Reading the interface between a minibinder and a DUF922 protein

The target is a bacterial protein containing a DUF922 domain. Its binding site runs along an exposed beta strand, flanked by helices and loops. The binder, a 72-residue miniprotein, lays its third strand alongside that edge. All structures and outcomes here are computed, and none comes from a binding experiment.

Target sequence: MIKRFLVLSFVLILGFANAQDKIFWDKNRKLEWTDFQSGVKPNGSKTAATTFCGISYLLNSSTKKFTSKQVKIQSFFVPSKSWAHLEHKTDVILMHEQSHFDIAELFARRFRKLISDKNLDAKALQKYYERIYDDYKAYQQDYETVTNHGRIRDKQYEYSRKIDKEIEELSDFKI

Starting binder sequence: MLLRISPSSPSSFAALVIKEKEVDKDGKGKRKITEVMAFFSHYYFLSDDDVDEEEVEEALEEFLEFVEEVLQ

At the start, binder T34, V36, A38, F40, H42 and Y44 form a ladder of backbone hydrogen bonds running from target L59 to A48. The binder's helix lies near target F52 and K81. Each variant is built on, and compared with, the best design so far, called the incumbent.

1. F66->Q is predicted to bind better and becomes the incumbent. In the binder's helix, the phenylalanine rests against target F52, V78 and K81. Glutamine gives up the valine contact, keeps the others and adds a hydrogen bond to the backbone of target K81. The site probably favors a side chain that can satisfy a polar group.

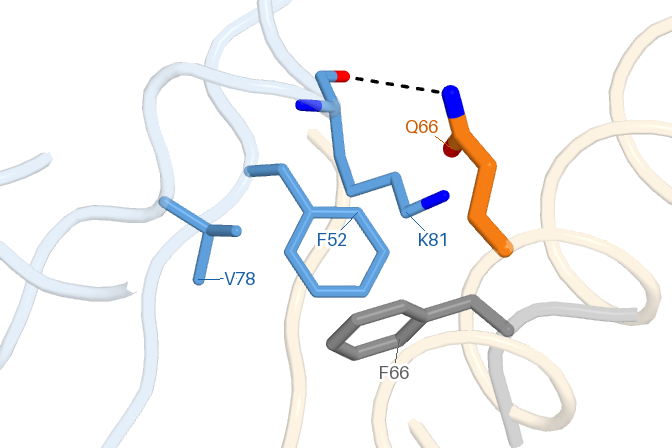
F66->Q, with the old side chain in gray, the new one in orange, and target F52, V78 and K81 in blue. Here and below, any dashes link polar atoms that lie close in one sampled model; the discussion ignores those that don't recur across predictions.

2. I33->V/S41->A performs about the same in silico, so the incumbent stays. Both mutations lie in the third strand. Valine keeps touching target L58 but no longer reaches target N60, while alanine trades a hydrogen bond to target T50 for contact with target F52. These small changes may be harmless individually or may cancel.

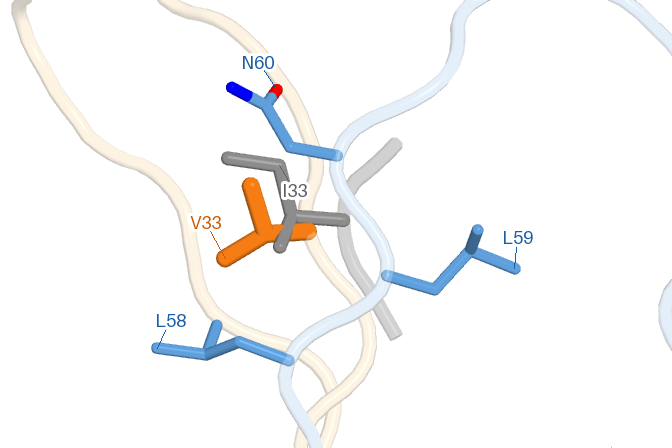
I33->V beside target L58, L59 and N60.

3. A14->W is a poorer predicted binder and is dropped. The second-strand alanine sits against target Y133 and K137, and tryptophan extends to target Y136 and Q140 as well. However, binder S6 loses its hydrogen bond to target K137, and binder F40 shifts its contacts. The large ring seems to disturb neighbors that already fit.

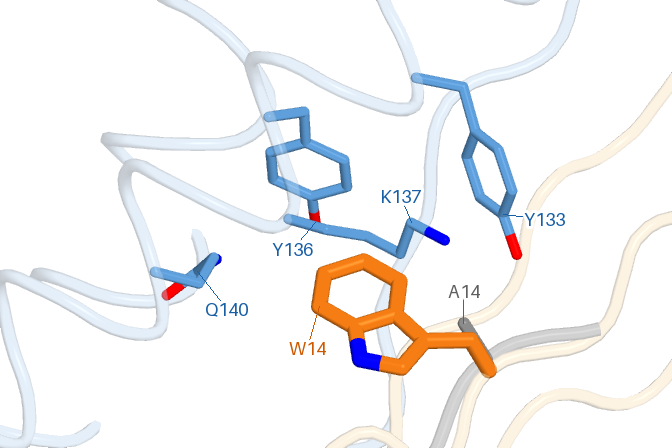
A14->W with target Y133, Y136, K137 and Q140.

4. A15->I is level with the incumbent by the score and is not kept. Alanine and isoleucine alike only graze target Y133 from the second strand, so the added hydrophobic surface apparently finds little to cover.

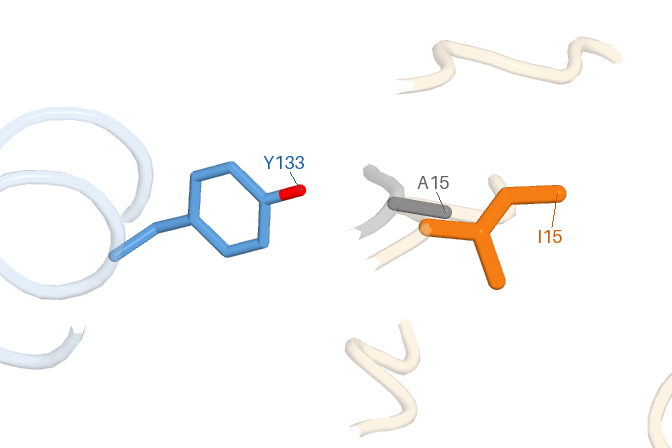
A15->I near target Y133.

5. S47->A leaves predicted binding about unchanged, and the incumbent stands. This binder loop position makes only glancing contact with target R151 in either form, suggesting that the serine hydroxyl contributes little.

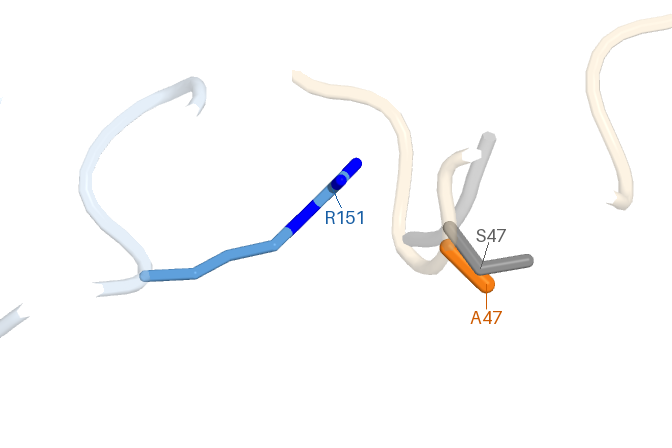
S47->A near target R151.

6. F40->I/F45->Q underperforms in silico and is discarded. Binder F40 pairs its backbone with target C53 and nestles among target G54, I55, Y133 and Y136. Binder F45, in the loop, touches target T47 and bonds through its backbone to target R151. The variant cannot be placed reliably on the target, so its contacts are unknown. Losing the well-enclosed ring at position 40 is a plausible cause, but neither mutation is tested alone.

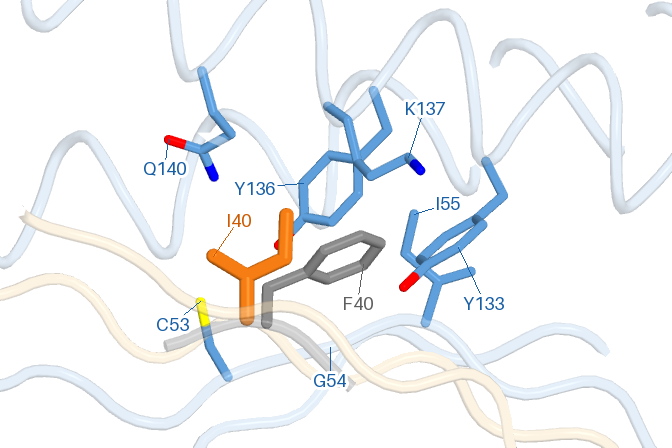
F40->I with target C53, G54, I55, Y133 and Y136.

7. Q66->W is predicted to bind worse, so glutamine stays. Tryptophan still lies against target F52 and K81 but lacks the hydrogen bond to the lysine's backbone. Both aromatic residues tried here rank below glutamine, which supports the idea that this bond matters more than bulk.

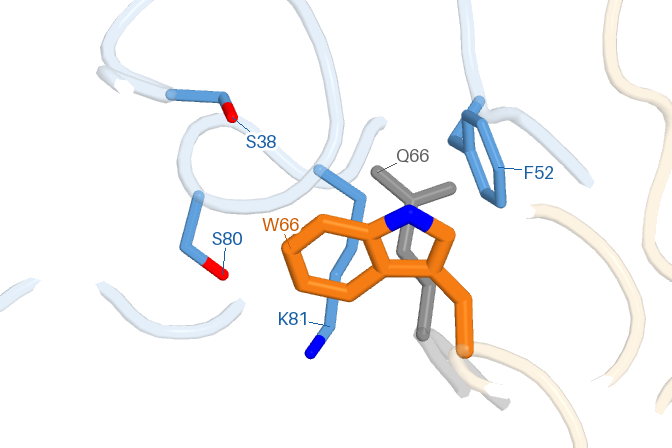
Q66->W with target F52, S80 and K81.

8. V36->A is a far better predicted binder and becomes the incumbent. Either third-strand residue pairs its backbone with target Y57 and touches target Y57 and Y129, so the local contacts do not explain the gain. Elsewhere, binder S8, I18 and R31 gain contacts with target Q141, Q126 and S61, respectively, while some others disappear. Perhaps the smaller side chain lets the binder settle more comfortably against the tyrosines.

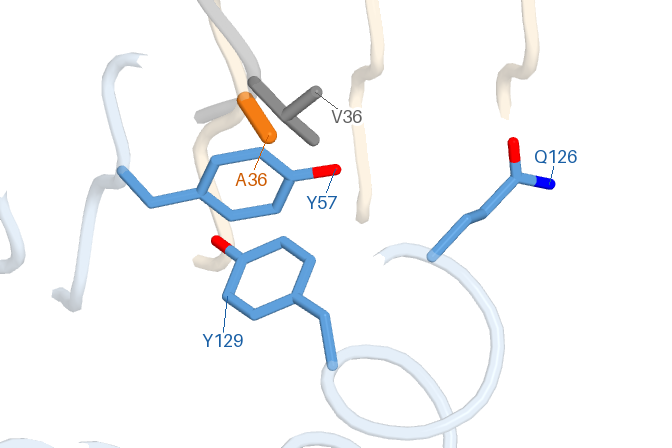
V36->A with target Y57, Q126 and Y129.

9. A15->W/D50->Y is far inferior by the score and is dropped. In the incumbent, the backbone of binder A15 now bonds to target Y133. Tryptophan instead meets target F52, and binder A38 loses its packing against target Y129, hinting at a shifted pose. In the loop, aspartate touches target K46, whereas tyrosine finds no stable partner. Either mutation could contribute.

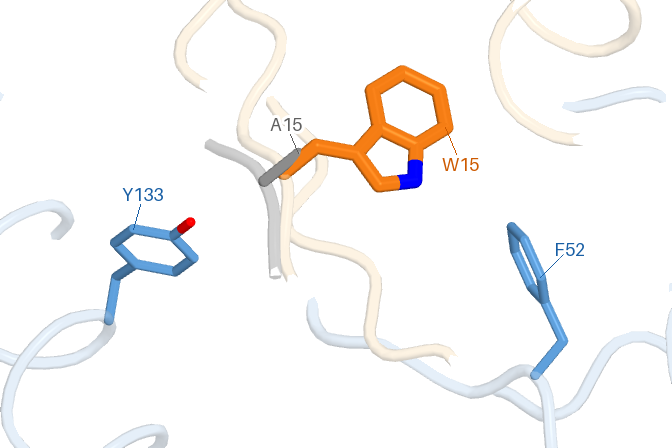
A15->W with target F52 and Y133.

10. I33->L/L46->Q is predicted to bind far worse, leaving the incumbent in place. The new strand leucine adds target L58 to the existing contact with target N60. In the loop, glutamine hydrogen-bonds to target H88 and pairs its backbone with target K46, but gives up contact with target A48 and a backbone bond to target R151. That patch may prefer a hydrophobic side chain, although the two effects cannot be separated.

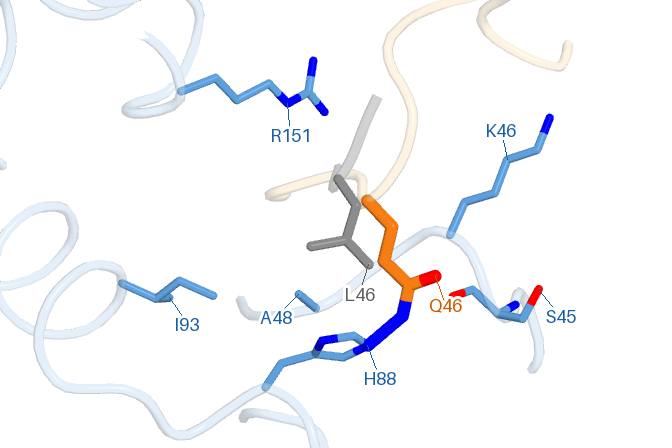
L46->Q with target K46, A48, H88 and R151.

11. Y43->H/A59->N outperforms the incumbent in silico and replaces it. On the third strand, histidine preserves the tyrosine's contacts with target T47 and T50 and adds a hydrogen bond to the latter. On the helix, asparagine bonds to target T47, where alanine has no consistent contact. Polar partners plausibly suit these threonines, though the credit belongs to the pair.

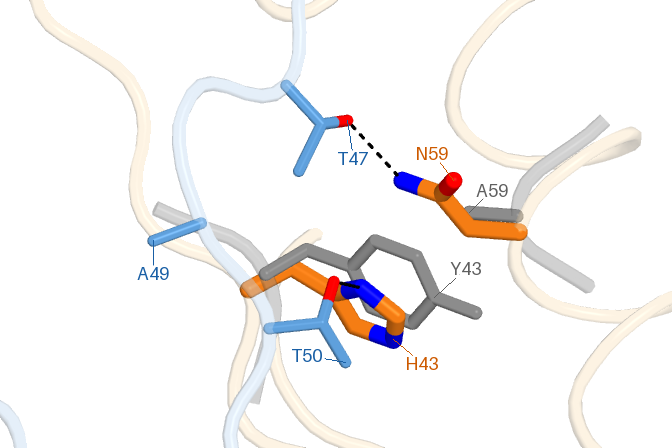
Y43->H/A59->N with target T47, A49 and T50.

12. R4->Y/S41->L is a far poorer predicted binder and is rejected. The first-strand arginine leans on target Y133 and forms a salt bridge with target D134, despite the nearby positive charge of target K137. Tyrosine loses the bridge and merely brushes target E130 and Y133. Leucine presses against target F52, which serine scarcely reaches. Lost charge pairing, crowding at position 41, or both could be responsible.

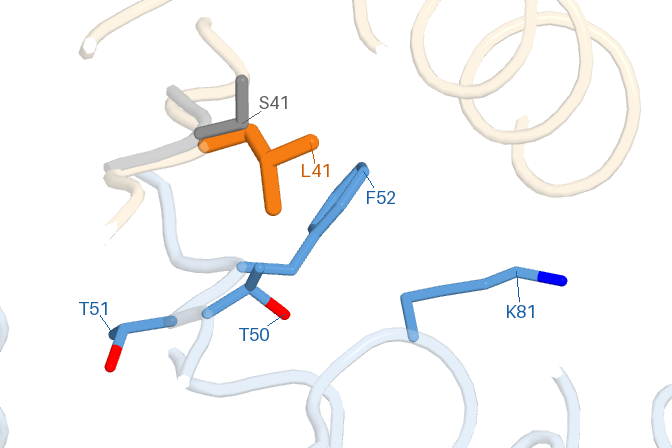
S41->L with target T50, T51, F52 and K81.

13. S47->W/D50->Y underperforms in silico and is not carried forward. Unlike serine, tryptophan contacts target K46 and makes a backbone bond to target R151, but binder L46 loses its own bond to that arginine. Tyrosine hydrogen-bonds to target K46, replacing a negative charge beside the lysine. The lost charge or the rearranged loop may outweigh the new contacts.

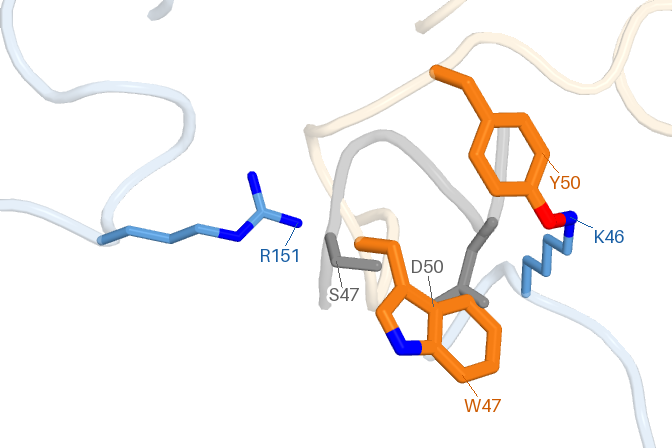
S47->W/D50->Y with target K46 and R151.

14. A36->T/D48->K is inferior by the score, and the incumbent holds. Threonine retains the alanine's contacts and adds a hydrogen bond to target Y57, but binder K32 loses its backbone pairing with target S61. Threonine branches like valine, so it may fit this spot poorly too. The charge reversal in the loop also removes a salt bridge with target R151, which could equally explain the decline.

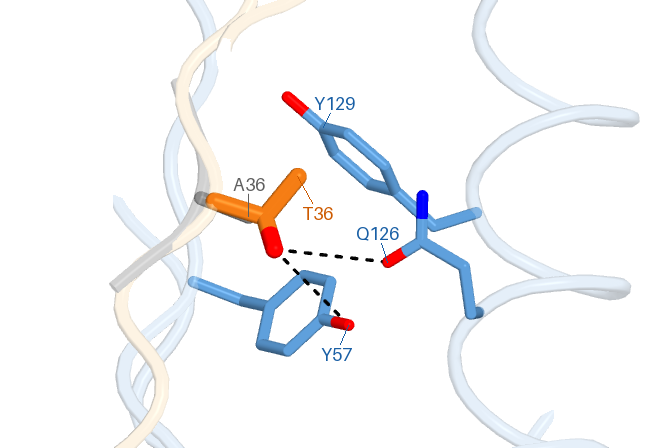
A36->T with target Y57, Q126 and Y129.

15. E55->L is predicted to bind about equally well and is not adopted. The helix glutamate hydrogen-bonds to target S45 and T47 and the backbone of target K46, while leucine only touches that lysine. Binder V67 and V70 gain contacts with target F52 and K81, which may compensate. Exposed hydrogen bonds can also be worth little, because water competes for them.

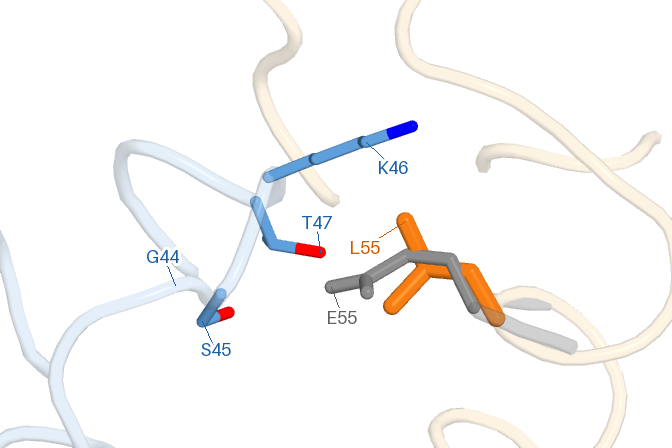
E55->L with target G44, S45, K46 and T47.

The best design overall is variant 11, which carries V36->A/Y43->H/A59->N/F66->Q. It is predicted to bind far better than the start, and its interface is modelled with confidence.

Final binder sequence: MLLRISPSSPSSFAALVIKEKEVDKDGKGKRKITEAMAFFSHHYFLSDDDVDEEEVEENLEEFLEQVEEVLQ

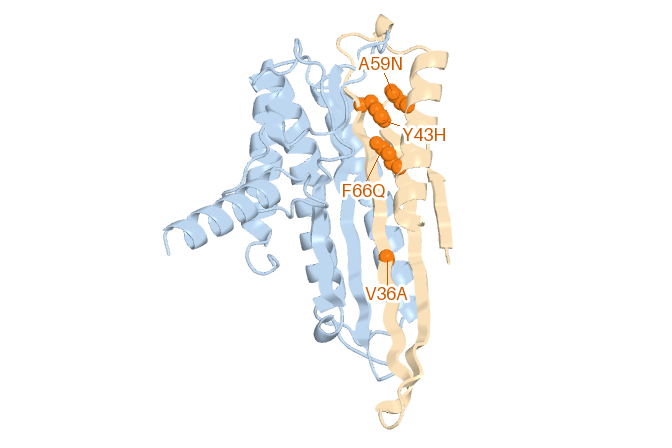
The final complex, with the target in pale blue, the binder in pale orange and the side chains that differ from the start as orange spheres.

The predictions favor a binder whose third strand pairs along the target's edge from S61 to A48. On that strand, binder position 36 does best with a small side chain against target Y57 and Y129. Further along, rings carry the modelled interface: binder F40 against target Y133 and Y136, binder H42 against target H100 and Q140, and binder Y44 against target I93 and H96. The last two are never varied, so their importance is inferred from contacts alone.

Around this strand, the predictions favor hydrogen-bonding side chains: glutamine at binder position 66 for the backbone of target K81, and histidine at 43 together with asparagine at 59 for target T50 and T47. Paired mutations suggest, less firmly, keeping binder L46 hydrophobic and preserving the salt bridges from binder R4 to target D134 and binder D48 to target R151.

The main things to avoid are tryptophan at binder position 14, large aromatics at 66 and, probably, branched side chains at 36. Bulky replacements at 41, 47 and 50, and tryptophan at 15, also deserve caution, though they appear only in pairs. Against this target, an added contact does not reliably improve predicted binding, especially when existing ones are displaced.